User: How does this antibody Fv sit on its target, a cyclophilin-like domain-containing protein from Pseudomonadota?

Target: MTRILPGLLSAAVAWLPMVALDAAAQAAPQRVRLVGTDAVLTATLDVSPSASDFVSLLPLELTLEDYAATEKIAYLPRKLTTSGAPEVTRPQAGDLAYYAPWGNLALFHRGAAPARGLIRLGRLEGDLAPLRRPGPMRLRIERLP

Starting design: VH: QVQLQESGPGLVKPSETLSLTCTVSGFSSSLHNYHWVRQAPGKGLEWLGVIYPGGYTEYNTPFTSRLTISVDTSKNQFSLKLSSVTAADTAVYYCARQKFGALDHWGQGTLVTVSS VL: EIVLTQSPDFQSVTPKEKVTITCRASQSVSNKLHWYQQKPDQSPKLLIKHATQSVSGIPSRFSGSGSGTDFTLTINSLEAEDAATYYCQQSDSLPFTFGQGTKLEIK

Co-folded model of the target and the binder:
Amino acid sequence: MTRILPGLLSAAVAWLPMVALDAAAQAAPQRVRLVGTDAVLTATLDVSPSASDFVSLLPLELTLEDYAATEKIAYLPRKLTTSGAPEVTRPQAGDLAYYAPWGNLALFHRGAAPARGLIRLGRLEGDLAPLRRPGPMRLRIERLP
Amino acid sequence: QVQLQESGPGLVKPSETLSLTCTVSGFSSSLHNYHWVRQAPGKGLEWLGVIYPGGYTEYNTPFTSRLTISVDTSKNQFSLKLSSVTAADTAVYYCARQKFGALDHWGQGTLVTVSS
Amino acid sequence: EIVLTQSPDFQSVTPKEKVTITCRASQSVSNKLHWYQQKPDQSPKLLIKHATQSVSGIPSRFSGSGSGTDFTLTINSLEAEDAATYYCQQSDSLPFTFGQGTKLEIK
């Protein structure tokens, strides 16, 4: 005596068209462009309260400065929400992040030690070499359509 | 080069409001956070609060009901108001600039005495 | 809040000696620990940032070490002008906090 119960969940998902386009639009990650004098970077943002709050500040003009050998940072005009954020984050090269204790944006071009209050907002795309050049970097940050 | 200078009355009566202004001069293309720190005579440094570039503030817990920090961007100034003062609020008051977590520039400090 | 405890509170020292001042945090502050010098009737002046990093214009005899909870400020070959009170400060979390200070006096 054998009873086989096939799990058929695909049909239920296929028949929810009423929110498919709206859900995709609401769930679609925001992209941003970071325009410098000699380089243009892009980033795809996480779907999170902190990332959405960051987008609400755009456009921004920031002068980023070197902090350690791992990142360039600039203060934001105000603090971002930390709702739902993890307590500790280990940054990786290419992370676009927010450091809550100081209220700054951080662009990581190398990995660094885990930090309490560091919140990843998204990922930089392409070549990080412009961020690795020593010295201040002026960027205009804006939404991508 | 950034310079900070505190100003305000040096004598305040008990129960009144202590009011100070920090004038920021010099040029910087970067946004910064600015802080108030005080030092009672012969004592250590006590952090009071911070103001962010957009005017948002955070205060040390004992002061949340009495302290207001505000900014006047037209004058490159930010201010401190501490209400309901007592003799325990007698101190030298400093404003300071934050760069990467450190307070890299400080004003000269101004002594405020709370006395009847 | 994070409590910073310095040691010693007071030290009388001879010129040319090596001097160490310690700062202990009640919880890890990673490298977010800074050192200040305050001479009599003056504002604090930043000496060392992020535990170990030098500051432009500060003599090389000043150095910092440590991470996490235990930090040390070292003055190699003390000079008379180094008579001052020294403070540590953490920027890992608000409120920012200072150690109680260490007063150095020249014999």

Advisor: Every structure and outcome here comes from computation, not experiment. Numbering is sequential along each chain; H: and L: mark the heavy and light chains, and unprefixed residues are the target's.

In CDR-H3, H:Phe100 lies against Glu65, Tyr67, Ile73 and Trp102, while H:Gln98 hydrogen-bonds to Tyr75. CDR-H2 covers the loop bearing Pro77 and Lys79, and the light chain gathers around Trp102. Salt bridges join H:Lys99 to Glu65, H:Glu58 to Lys79 and L:Asp92 to Arg116.

User: With that as the baseline, what does H:Lys99→His do?

Advisor: It ranks lower. Lysine pairs with Glu65, whereas the variant cannot be placed reliably. Histidine, shorter and mostly neutral, probably cannot replace that salt bridge.

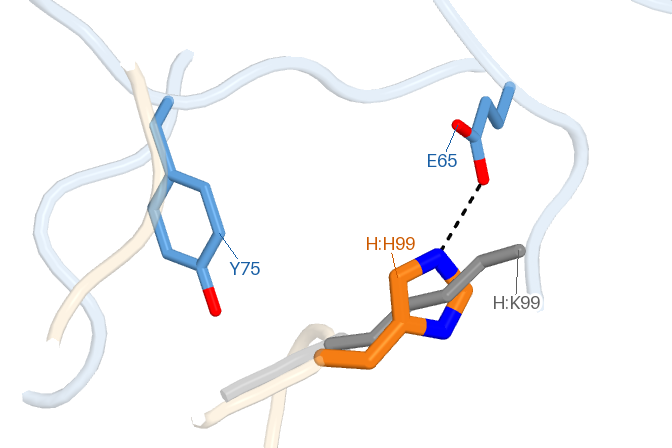
H:Lys99→His near Glu65 and Tyr75, with the old side chain gray, the new one orange and target residues blue. Only one of the repeated predictions is pictured each time, with dashes for its possible hydrogen bonds; the text counts only contacts that most of the models share.

User: What about L:His50→Val/L:Asp92→Trp?

Advisor: The pair ranks far lower, and its position is uncertain. Valine may lose histidine's packing against Tyr67 and Trp102, and tryptophan may be too bulky where aspartate meets Arg116.

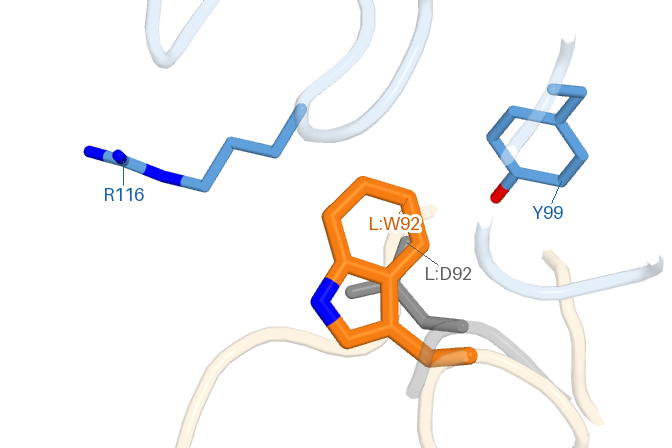
L:Asp92→Trp beside Tyr99 and Arg116.

User: And H:His32→Pro/H:Tyr52→Phe/H:Pro53→Ser?

Advisor: This step also ranks far lower. In the baseline, H:His32 grazes Tyr75, H:Tyr52 rests on Lys79 and H:Pro53 on Pro77. No dependable complex emerges for comparison, but adding one proline and removing another could reshape both loops.

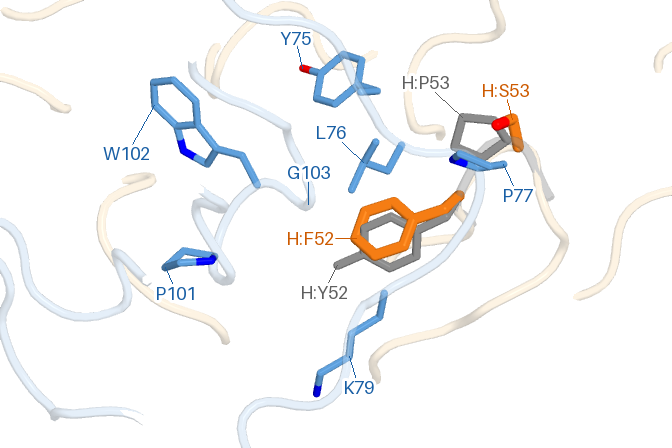
H:Tyr52→Phe/H:Pro53→Ser with Pro77, Lys79 and Trp102.

User: How does H:Ser29→Asp/H:Gly54→Ser fare?

Advisor: It ranks far lower, without a settled placement. H:Ser29 only brushes Thr63 and Arg138, but H:Gly54 hydrogen-bonds to Pro77, backbone to backbone. That geometry may come most easily to glycine.

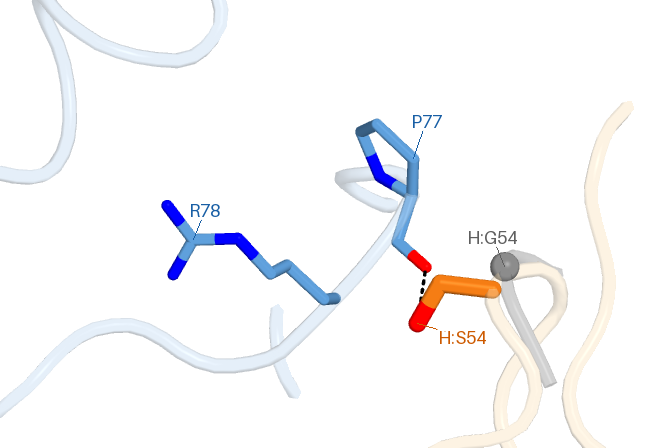
H:Gly54→Ser beside Pro77 and Arg78.

User: What happens with H:Ser29→His/H:Asn33→Leu/L:Asp92→Asn?

Advisor: The result ranks lower. H:His29 gains packing and a backbone hydrogen bond at Thr63. H:Leu33 still touches Tyr75, but its nonpolar side chain gives up asparagine's bond to the Trp102 backbone, which H:Tyr52 now engages. L:Asn92 trades the Arg116 salt bridge for a faint touch on Pro101. The individual effects cannot be separated.

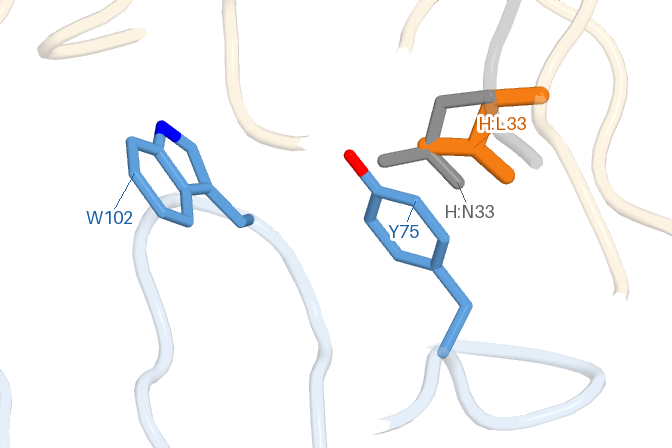
H:Asn33→Leu with Tyr75 and Trp102.

User: And H:Tyr52→Phe/H:Pro53→Thr/L:Asp92→Ala?

Advisor: This ranks higher and becomes the baseline. H:Phe52 keeps Lys79 and adds Pro101 and Trp102, nonpolar neighbors that plausibly suit a ring without a hydroxyl. H:Thr53 stays on Pro77, and L:Ala92 bonds to Tyr99 through its backbone. Elsewhere, L:Asn31 gains a hydrogen bond to Tyr67, and Tyr75 packs with H:Phe100 instead of H:Asn33. The salt bridges to Arg116 and Lys79 both disappear. This step alone cannot assign the credit.

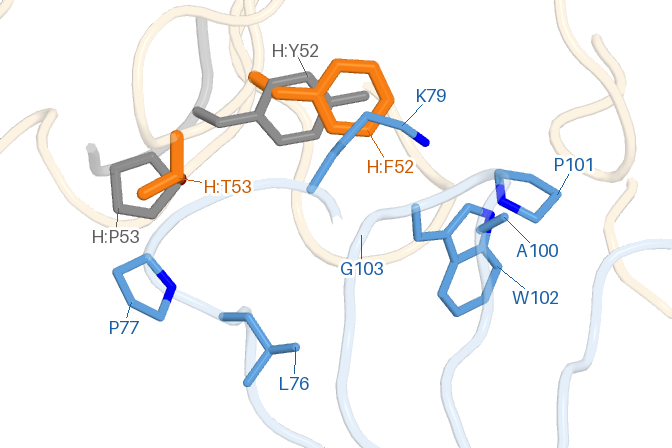
H:Tyr52→Phe/H:Pro53→Thr among Pro77, Lys79, Pro101 and Trp102.

User: What does H:Gly101→Leu do?

Advisor: It ranks far lower. Glycine just skims Trp102, and the leucine variant finds no reliable fit. There may be no room for a side chain, or CDR-H3 may need glycine's flexibility.

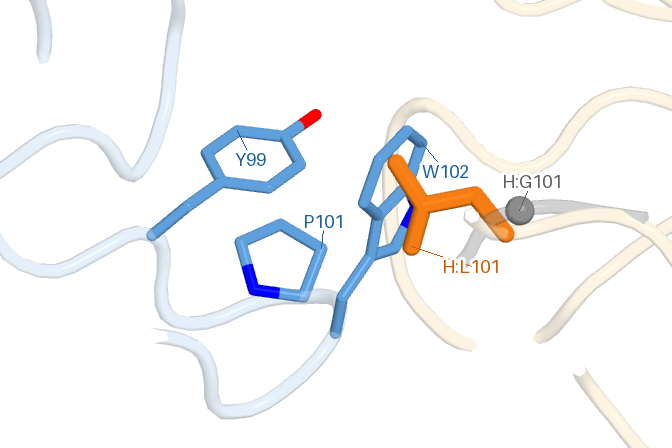
H:Gly101→Leu laid onto the earlier design's pose, near Tyr99, Pro101 and Trp102.

User: How about H:Ser29→Asp/L:Lys32→Arg?

Advisor: Together they rank higher, and both carry forward. L:Arg32 keeps lysine's packing on Tyr99 and Trp102 and adds a hydrogen bond to Tyr99; its flat guanidinium group suits aromatic neighbors. Neither H:Ser29 nor H:Asp29 holds a lasting contact, so arginine is the likelier cause, though it is not tested alone.

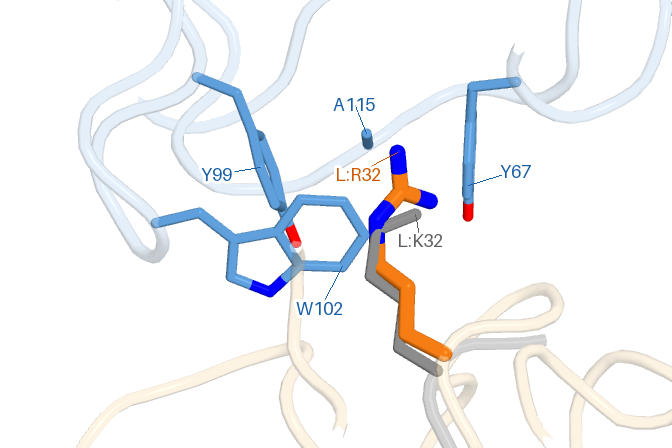
L:Lys32→Arg with Tyr67, Tyr99 and Trp102.

User: What comes of the reversion L:Ala92→Asp?

Advisor: The design ranks far lower. The backbone bond to Tyr99 remains and the Arg116 salt bridge returns, so the contacts do not explain the drop. Perhaps stripping water from the carboxylate costs more than the pairing repays.

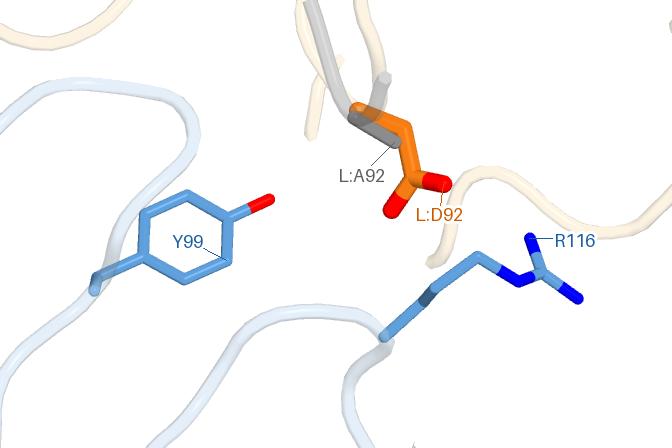
L:Ala92→Asp beside Tyr99 and Arg116.

User: And H:Phe100→Ile?

Advisor: That substitution ranks far lower. Isoleucine keeps Ile73, Trp102 and the backbone bond to Tyr75, but exchanges packing on Ala74 and Tyr75 for Tyr67. Although H:Asn33 and H:Gln98 gain contacts with Tyr75, a smaller, branched side chain probably fills this site less well than a flat ring.

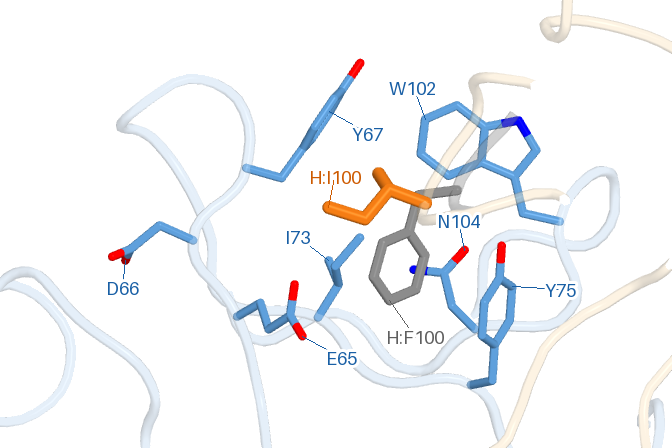
H:Phe100→Ile among Tyr67, Ile73, Tyr75 and Trp102.

User: What about H:Gln98→Glu?

Advisor: It ranks higher, giving a new baseline. Glutamate retains the backbone bond to Tyr75 and adds one from its side chain, while H:Asn33 packs on Tyr75 again. The carboxylate is similar in size to the amide and probably the better hydrogen-bond acceptor here.

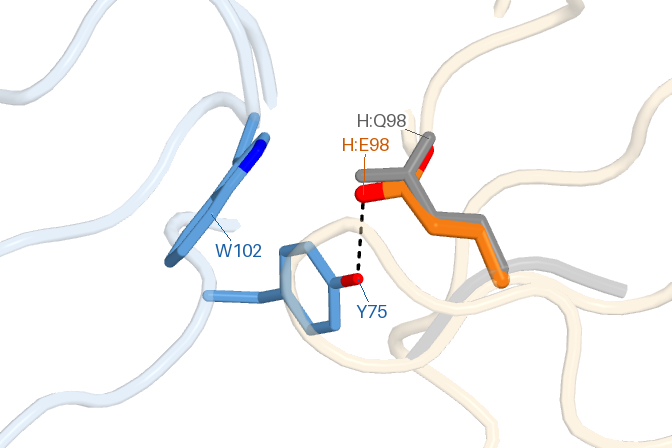
H:Gln98→Glu with Tyr75 and Trp102.

User: How does H:Phe52→Glu/H:Lys99→Arg/L:Arg32→Lys compare?

Advisor: It ranks far lower and yields no trustworthy complex. Glutamate puts a charge where phenylalanine covers Lys79, Pro101, Trp102 and Gly103, a plausible mismatch. The other substitutions may disturb the Glu65 salt bridge and arginine's bond to Tyr99.

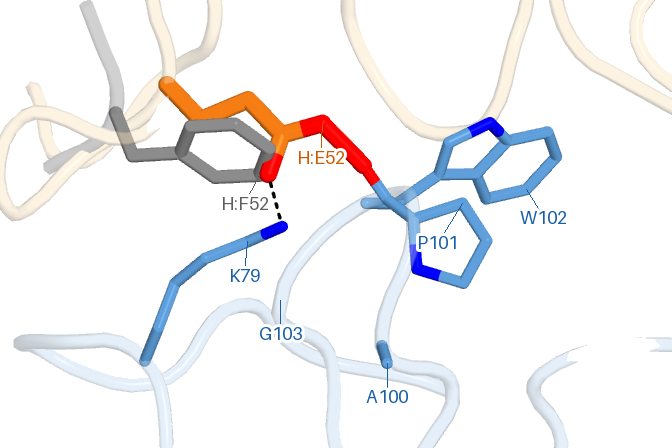
H:Phe52→Glu near Lys79, Pro101 and Trp102.

User: And H:Thr53→Leu/H:Phe100→Ile?

Advisor: This pair ranks far lower, with its placement unresolved. Isoleucine is already costly alone, so losing the ring against Ile73, Tyr75 and Trp102 may suffice. What leucine does at threonine's Pro77 contact is unclear.

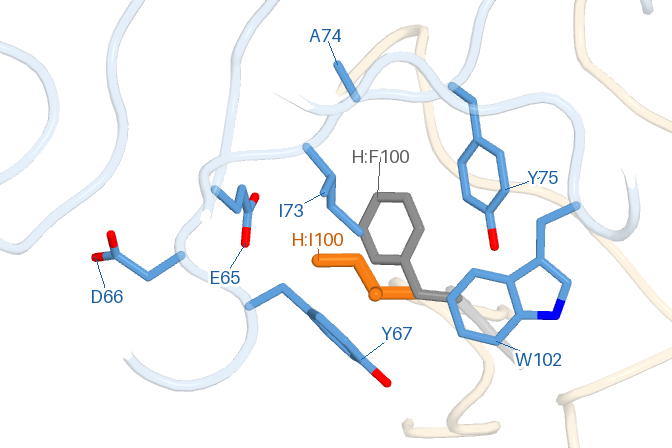
H:Phe100→Ile with Ile73, Ala74, Tyr75 and Trp102.

User: What does H:Phe100→Met/L:Arg32→Lys/L:Ala92→Asp give?

Advisor: A design that ranks far lower. Its contacts cannot be read reliably, but it removes the central ring and the arginine that bonds to Tyr99, and restores an aspartate that is unfavorable alone. All three may contribute.

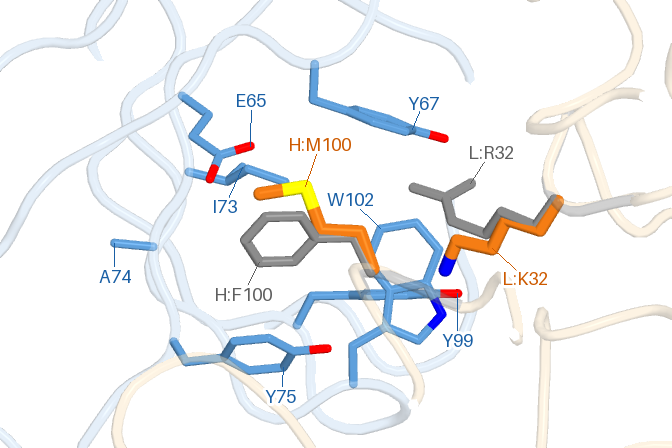
H:Phe100→Met/L:Arg32→Lys laid onto the earlier design's pose, near Ile73, Tyr75, Tyr99 and Trp102.

User: How about H:His32→Trp/H:Phe52→Trp/H:Gly54→Glu?

Advisor: This step ranks far lower, and the binder shifts. H:Trp32 packs on Tyr75, which histidine only grazes. H:Trp52 leaves Pro101 and Trp102 for Pro77 and Arg78, while H:Glu54 keeps the backbone bond to Pro77 and packs there too. H:Thr53 loses Pro77, and the bonds from L:Asn31 to Tyr67 and L:Ala92 to Tyr99 vanish. The added bulk seems to win local contacts at the expense of overall fit.

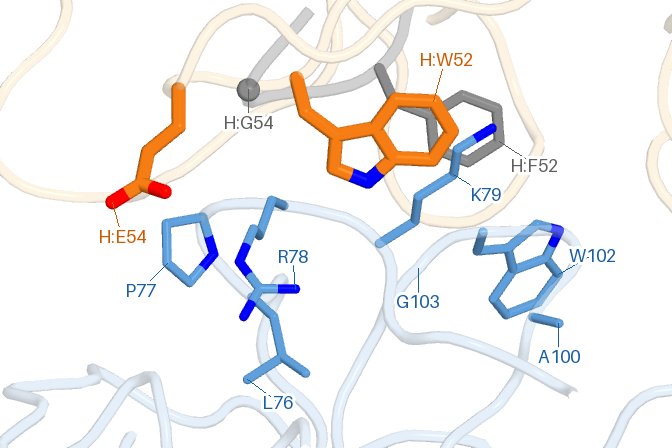
H:Phe52→Trp/H:Gly54→Glu with Pro77, Arg78, Lys79 and Gly103.

User: Which design ranks highest overall?

Advisor: The baseline carrying H:Ser29→Asp/H:Tyr52→Phe/H:Pro53→Thr/H:Gln98→Glu/L:Lys32→Arg/L:Asp92→Ala, which ranks far higher than the start and has a confidently predicted interface.

Its sequence: VH: QVQLQESGPGLVKPSETLSLTCTVSGFSDSLHNYHWVRQAPGKGLEWLGVIFTGGYTEYNTPFTSRLTISVDTSKNQFSLKLSSVTAADTAVYYCAREKFGALDHWGQGTLVTVSS VL: EIVLTQSPDFQSVTPKEKVTITCRASQSVSNRLHWYQQKPDQSPKLLIKHATQSVSGIPSRFSGSGSGTDFTLTINSLEAEDAATYYCQQSASLPFTFGQGTKLEIK

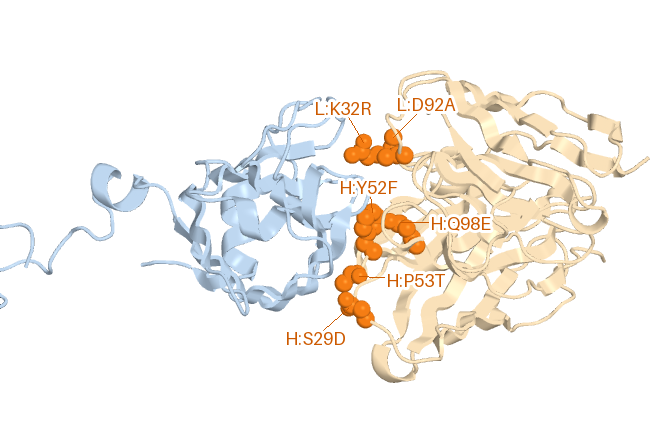
The whole final complex, with the target pale blue, the binder pale orange and side chains that differ from the start as orange spheres.

User: So what does this target want from a binder?

Advisor: The predictions favor phenylalanine at two sites by Trp102: H:Phe100 against Ile73, Ala74, Tyr75 and Asn104, and, with less direct evidence, H:Phe52 against Lys79 and Pro101. Around them they favor matched polar partners: the acceptor H:Glu98 for Tyr75, the long, positive H:Lys99 for Glu65, and probably L:Arg32 for Tyr99. H:Asn33 and L:Ser91 hydrogen-bond to Trp102, L:Asn31 and L:His50 meet Tyr67, and compact H:Thr53 and H:Gly54 follow Pro77.

They also favor keeping H:Gly101 small and L:Ala92 small and neutral. They disfavor replacing the H:Phe100 ring with an aliphatic chain, crowding CDR-H2, and restoring L:Asp92, even though it forms a salt bridge with Arg116.